User: How does a binder grip a surface made largely of small side chains and exposed backbone, with a few acidic groups among them? My target is 5-carboxymethyl-2-hydroxymuconate isomerase from Alcaligenaceae, and my binder is a nanobody.

Target: MPVIKAFVSSPLLADAPLAALGAATERACVDLLGAQAAQVQMVVVAAHAVPRGCPVYLEVQFRRNERRGAEVVARFMDVMEGALDACFGAVPRIRCFSEDQDFLHARN

Starting nanobody: QLQLVESGGGLVQAGGSLRLSCTASGSIAGSGWFRQGPGKEREFVAYISEDGTKKYYADSVKGRFTISRDNAKNTLYLQMNSLKSEDTAVYYCAARSPDSPYGRVWGKGTRVTVSS

Modelled complex:
Amino acid sequence: MPVIKAFVSSPLLADAPLAALGAATERACVDLLGAQAAQVQMVVVAAHAVPRGCPVYLEVQFRRNERRGAEVVARFMDVMEGALDACFGAVPRIRCFSEDQDFLHARN
Amino acid sequence: QLQLVESGGGLVQAGGSLRLSCTASGSIAGSGWFRQGPGKEREFVAYISEDGTKKYYADSVKGRFTISRDNAKNTLYLQMNSLKSEDTAVYYCAARSPDSPYGRVWGKGTRVTVSS
């Protein structure tokens, strides 16, 4: 289950097309990461970045598997960069954490 | 203030082609197209980076639509081929000024109607 957290400086949320971002994110997780659509979790969090912070930060966590190698993750990050820049008007900082099965414990 | 004006919409038969243009009043950074079909939420269509080297498409349009830009003319393009009735929507361009730390600006949209 990919978990996607977008931390967005509050002024950038005005008139942002969050439904379109959610749909683009789900599609990227399904097409690139091989996720089930029902298992994709995205949240957008209004944040205050300190003066030198990036106004959009994307953090992504998912289980590592053979379909999710470095090249696929790089393509996923490319798509998310475009979607976030189009949605919020800022090039995001993106961090993806590909977790070994034994280190990612989940319920529900 | 950055202003964006879309053009090129209209009525077209399924299978046909249209080219949308978005002319900006000044330089634009990473830019994209969104669309909103009747009774639907606005959806992402395509993105192009400032230098044109990164292009990303919604799965529903990949292989049929091509985004491009001409930075000398401050213009963004969307070439739409093999149009389907599902492509019927108001198409919006979105962009930000490279000098602005805040937010993107939207155009007012151009309507595309694909008839069967």

Reply: Such a surface offers little to bury, so close fit and polar pairing both matter. All structures and binding changes here are a model's predictions for each variant, not measurements. Numbering is sequential along each chain, not by an antibody scheme. Each trial makes substitutions in the parent, the best nanobody so far, and is compared with it.

User: What do G30Y, Y102F and G103L do? Y102 rests on target L12, G30 grazes target D85, and G103 grazes target L12, F88 and G89.

Reply: Predicted affinity decreases sharply, and no reliable pose emerges. The glycine sites may lack room for larger side chains, though no substitution is isolated.

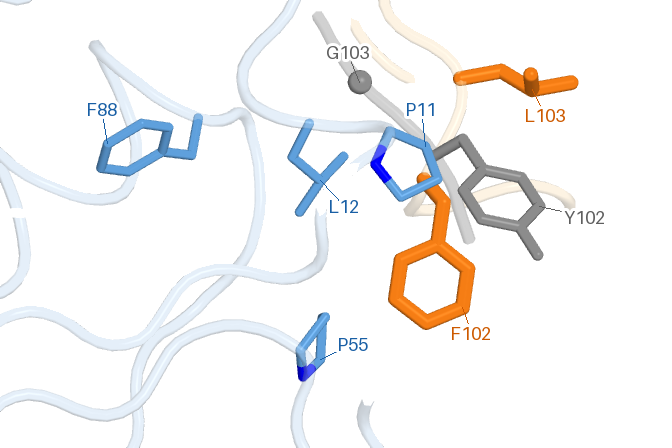
Y102F and G103L near target L12, P55 and F88, with old side chains gray, new ones orange and target residues blue. The close-ups each come from a single predicted structure, whose polar contacts are dashed; the description keeps to bonds found in a majority of the models.

User: And Y56F with G103E? Y56 lies against target D78, V79 and G82, hydrogen bonding to the D78 backbone, while G103 makes only glancing contact.

Reply: The variant ranks far lower and cannot be placed with confidence. Replacing G103 may again be costly, but Y56F could contribute.

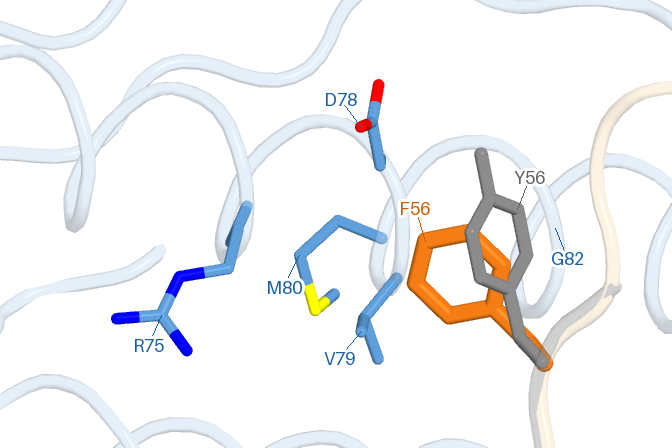
Y56F laid onto the parent's pose, near target D78, V79 and G82.

User: What about S49R and K54Y? S49 has no stable contact, and K54 forms a salt bridge with target E81.

Reply: Predicted affinity increases greatly, and this becomes the parent. R49 forms a salt bridge with target D78 and bonds to its backbone, while Y54 rests on target V79. The pose shifts, adding a backbone hydrogen bond between binder P101 and target V91. A charge pair beside a nonpolar contact plausibly suits this helix, though the credit cannot be divided.

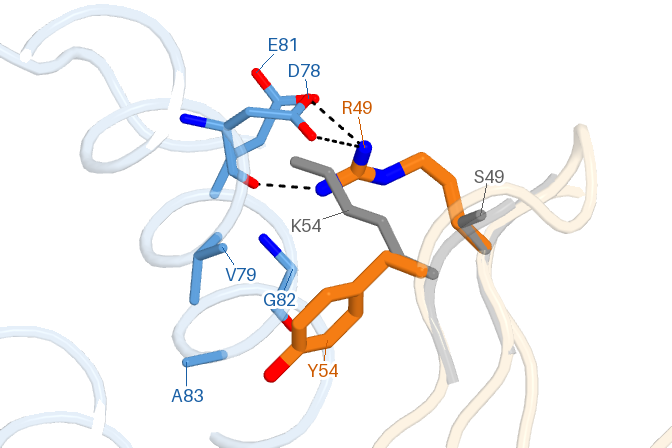
S49R and K54Y near target D78, V79 and E81, with the old binder laid onto the new pose.

User: How do Y54N and R104T fare? Y54 covers target V79, and R104 bonds to the backbone of target A86 and C87 while touching G89.

Reply: They are predicted to impair binding severely, leaving the pose uncertain. Both replacements may be too short to maintain those contacts.

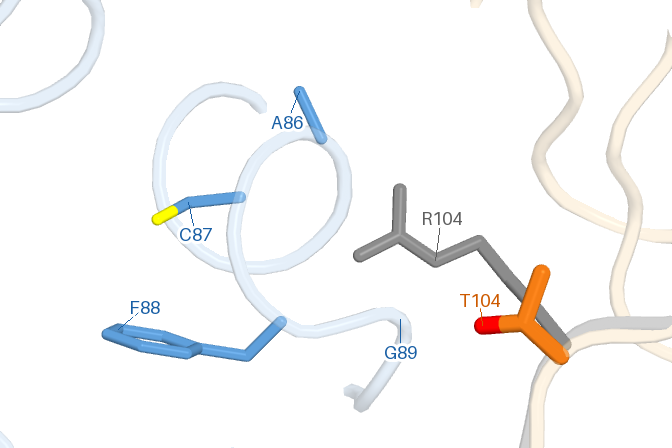
R104T laid onto the parent's pose, near target A86, C87 and G89.

User: Take Y56N with R96K. Y56 now sits on target A24, and R96 pairs with target D85.

Reply: This ranks lower. K96 keeps the salt bridge and touches target G89, but N56 hardly reaches A24, and binder G103 loses a backbone bond to G89. Reduced nonpolar contact or lysine's different geometry could be responsible.

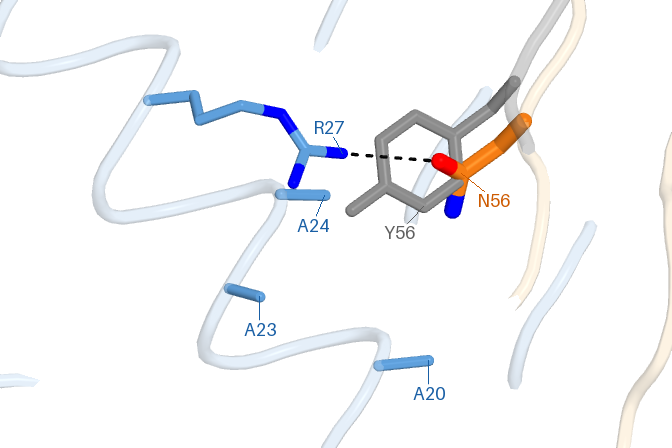
Y56N near target A20, A24 and R27.

User: What follows from R49S, Y54R and P101R? The old residues meet target D78, V79 and the V91 backbone, respectively.

Reply: The variant is predicted to bind worse. S49 makes no lasting contact, R54 forms salt bridges with target D78 and E81, and R101 keeps the backbone bond while leaning on V91. Moving the positive charge apparently does not replace the R49 and Y54 combination.

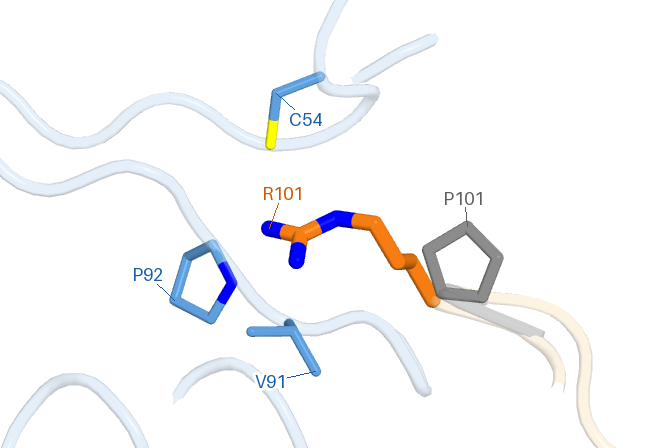
P101R near target V91 and P92.

User: And G30E with R49Y? G30 skims target D85, and R49 holds target D78.

Reply: Predicted affinity decreases steeply, with no dependable pose. Removing a positive charge and adding a negative one probably suits this acidic patch poorly.

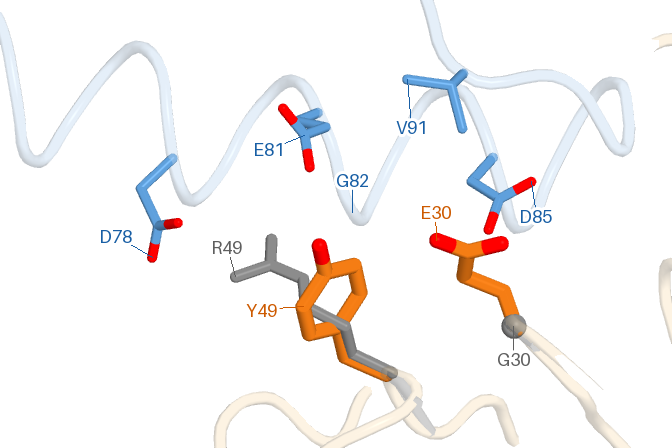
R49Y and G30E laid onto the parent's pose, near target D78, E81 and D85.

User: Consider R49N, P101R and R104F. R49 holds target D78, P101 the backbone of target V91, and R104 that of target A86 and C87.

Reply: These are expected to reduce affinity greatly. R101 adds a hydrogen bond to V91, but N49 loses D78, and F104 lies on target A86 and G89 without arginine's hydrogen bonds. The polar losses likely outweigh the gain.

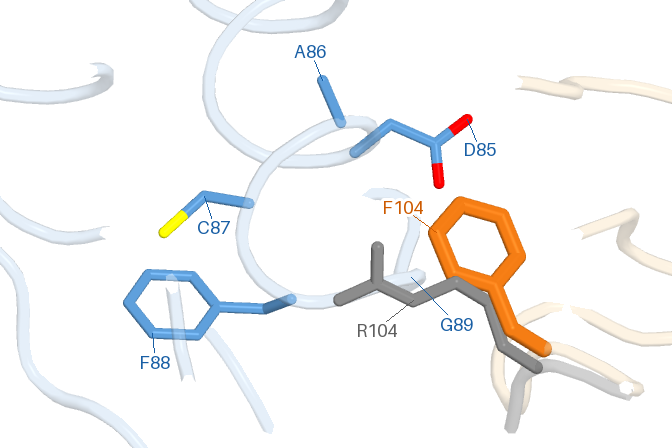
R104F near target A86, C87 and G89.

User: What happens with Y54S, Y56N and R96Y? The tyrosines lie on target V79 and A24, and R96 pairs with target D85.

Reply: The variant ranks far lower, and its placement is unresolved. It gives up both rings that rest on the target helices, along with the charge facing D85, and any of these losses could matter.

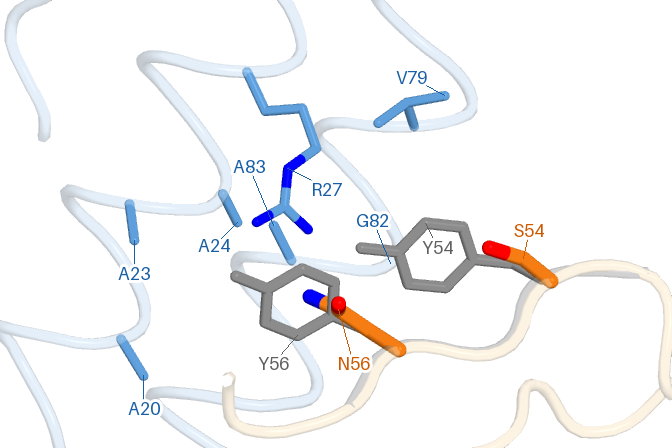
Y56N and Y54S laid onto the parent's pose, near target A24, V79 and A83.

User: What about A29G, T53S and P101R? Of the old residues, only P101 has a persistent contact, with the backbone of target V91.

Reply: This ranks higher and becomes the parent. R101 keeps the backbone bond and adds another hydrogen bond to the V91 backbone. Binder Y54 gains target A83 and binder Y56 gains target A20, although binder G103 loses its bond to target G89. The extra bond may help, but G29 and S53, still without lasting contacts, could act indirectly.

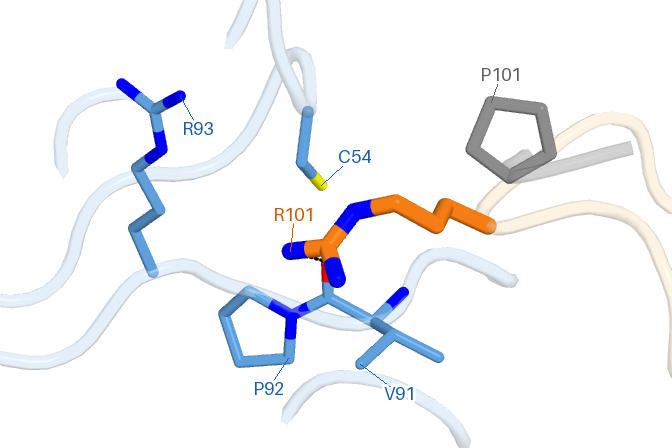
P101R near target V91, P92 and R93.

User: How do R49N and R104F behave in this parent? R49 pairs with target D78, and R104 bonds to the backbone of target A86 and C87.

Reply: They are predicted to impair binding greatly, and no trustworthy pose results. Asparagine cannot form the salt bridge, and a phenyl ring cannot donate those hydrogen bonds, so two anchors are probably lost together.

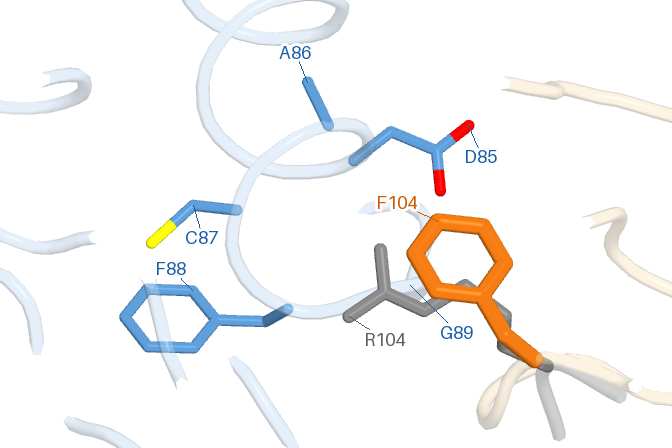
R104F near target A86, C87 and G89.

User: Take Y56A with R104D. Y56 covers target A20 and A24 and bonds to the A24 backbone, while R104 engages the helix end at target A86 and C87.

Reply: Predicted affinity decreases sharply, with the pose left in doubt. Carbonyl oxygens at a helix end carry partial negative charge, which should favor arginine over aspartate. Alanine may also be too small to reach A24.

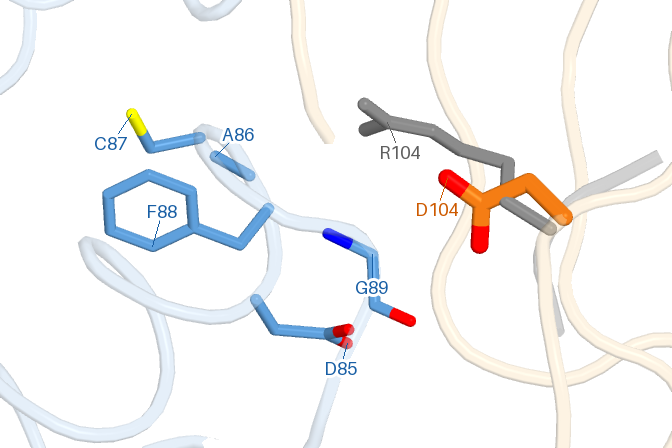
R104D laid onto the parent's pose, near target D85, A86 and C87.

User: And R101E with R104T? Both arginines bond to target backbone, R101 at V91 and R104 at A86 and C87.

Reply: This is predicted to bind far worse and has no reliable placement. Threonine probably cannot span arginine's contacts, and the more negative binder may suit the acidic site less well.

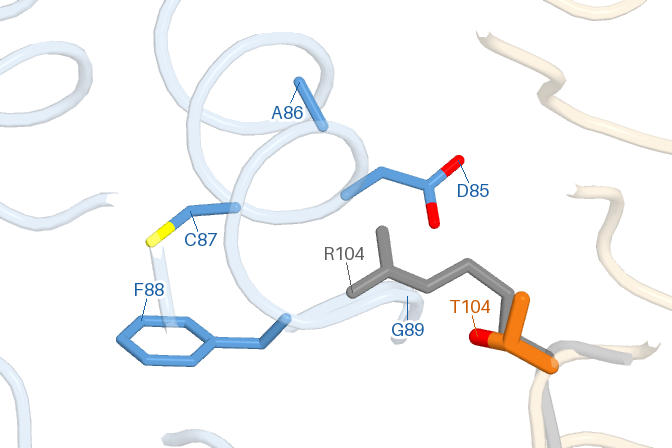
R104T laid onto the parent's pose, near target A86, C87 and G89.

User: What do Y56F and R96K do? Y56 lies on target A20 and A24, bonding to the latter's backbone, and R96 pairs with target D85 and touches G89.

Reply: They are expected to reduce affinity greatly. F56 moves to target V79 without the hydrogen bond, and binder Y54 loses target A83. K96 retains both contacts, and some new bonds to target backbone appear elsewhere. The displaced ring or lysine's geometry may matter, but the contacts do not explain so large a drop.

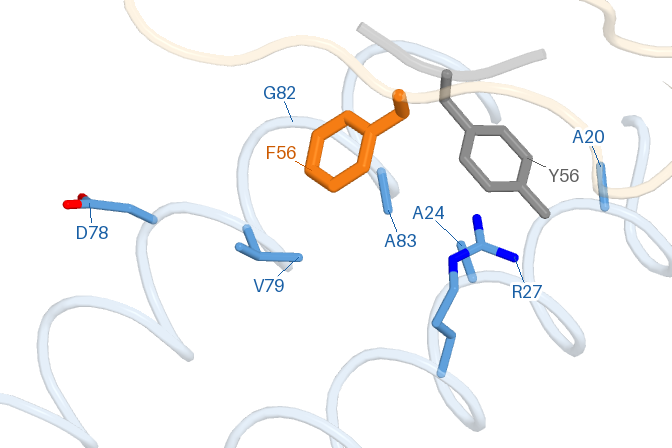
Y56F near target A20, A24 and V79.

User: Consider G30A and Y47H. G30 brushes target D85, while Y47 spreads over target G82, D85 and A86 and hydrogen bonds to D85.

Reply: The variant ranks far lower. A30 still only brushes D85. H47 stays on D85 and A86 but loses G82 and the hydrogen bond, and binder Y54 leaves target V79 and A83. The smaller ring may loosen the fit along this helix, though G30A could share the blame.

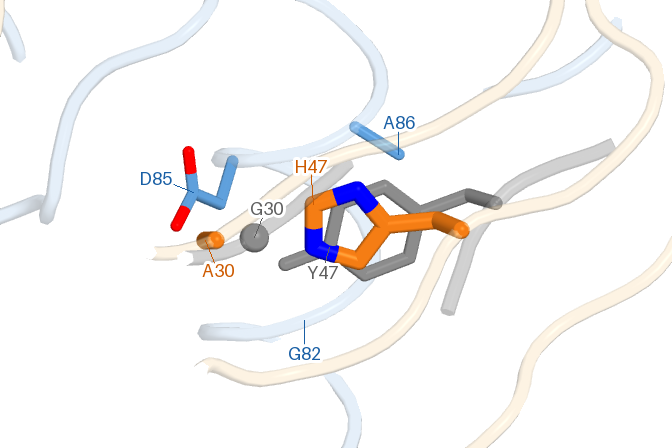
Y47H and G30A near target G82, D85 and A86.

User: What follows from Y47S, R49Q and R104M? Y47 bonds to target D85, R49 to target D78, and R104 to the backbone of target A86 and C87.

Reply: Predicted affinity decreases steeply, and no convincing pose remains. Attachments at three points along one target helix are probably weakened at once.

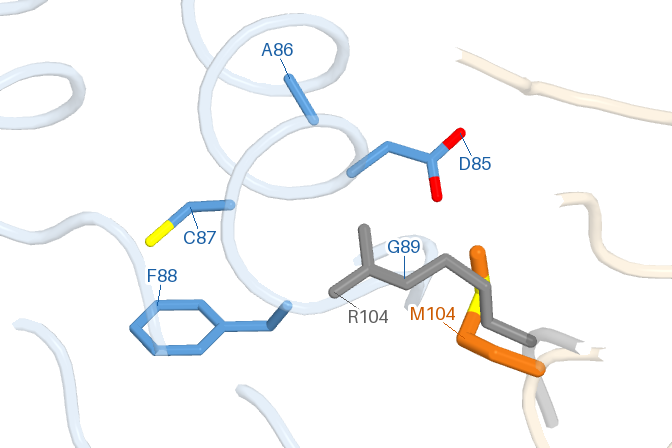
R104M laid onto the parent's pose, near target A86, C87 and G89.

User: How do Y56L and P98L fare? Y56 touches target A20 and A24 and bonds to the A24 backbone, while P98 has no stable contact.

Reply: They are predicted to improve binding, and this becomes the parent. L56 rests on A24 without a hydrogen bond, L98 makes no lasting contact, and binder F34 gains target P17. Tyrosine's bond thus appears dispensable here. Leucine may fit this alanine-rich helix better, or replacing proline may relax the binder's loop.

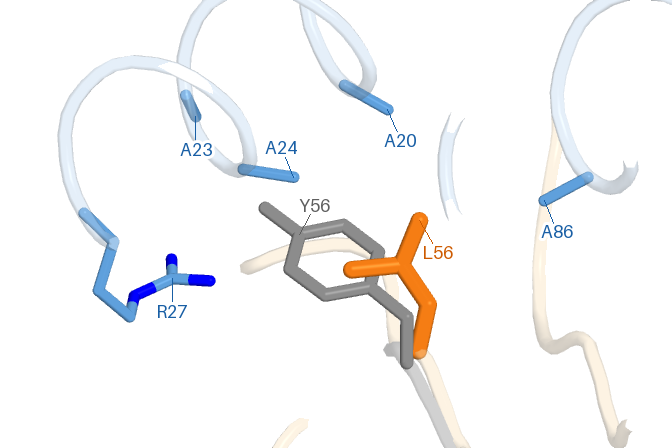
Y56L near target A20, A24 and R27.

User: And Y54S with R101Y? Y54 covers target V79, G82 and A83, and R101 shares a backbone bond with target V91.

Reply: The variant is predicted to bind far worse. Y101 keeps the backbone bond, but S54 no longer holds the target, although binder L56 picks up A83. Uncovering that nonpolar patch is a likely cost, and losing the charge at 101 may add to it.

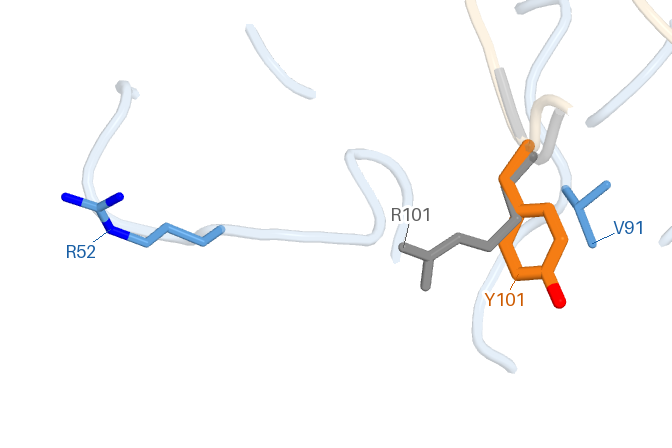
R101Y near target R52 and V91.

User: Which design ranks highest overall, and what does this target want from a binder?

Reply: The best carries A29G, S49R, T53S, K54Y, Y56L, P98L and P101R. It ranks far above the start, with a confidently predicted interface.

Final nanobody: QLQLVESGGGLVQAGGSLRLSCTASGSIGGSGWFRQGPGKEREFVAYIREDGSYKLYADSVKGRFTISRDNAKNTLYLQMNSLKSEDTAVYYCAARSLDSRYGRVWGKGTRVTVSS

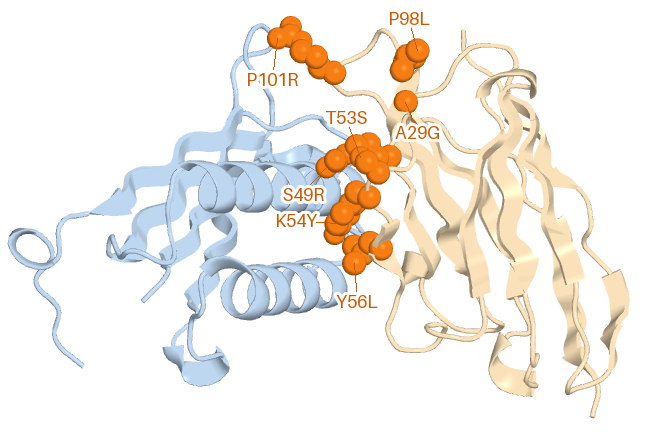
The final complex, with the target pale blue, the binder pale orange and side chains that differ from the start as orange spheres.

The predictions favor arginines along the target's acidic helix: binder R49 at target D78, binder R96 at target D85, and binder R104 at the backbone of target A86 and C87. They favor tyrosines over its small side chains, with binder Y47 covering target G82 and A86 and bonding to D85, and binder Y54 covering target V79, G82 and A83. Leucine at 56 suits target A24, and position 101, arginine in the best design, pairs through its backbone with target V91.

They disfavor replacing those three helix-facing arginines, even with lysine at 96, shrinking the two tyrosines, adding acidic groups at the interface, or enlarging binder G30 and G103. Because every trial combines substitutions, each preference for a single position remains an inference.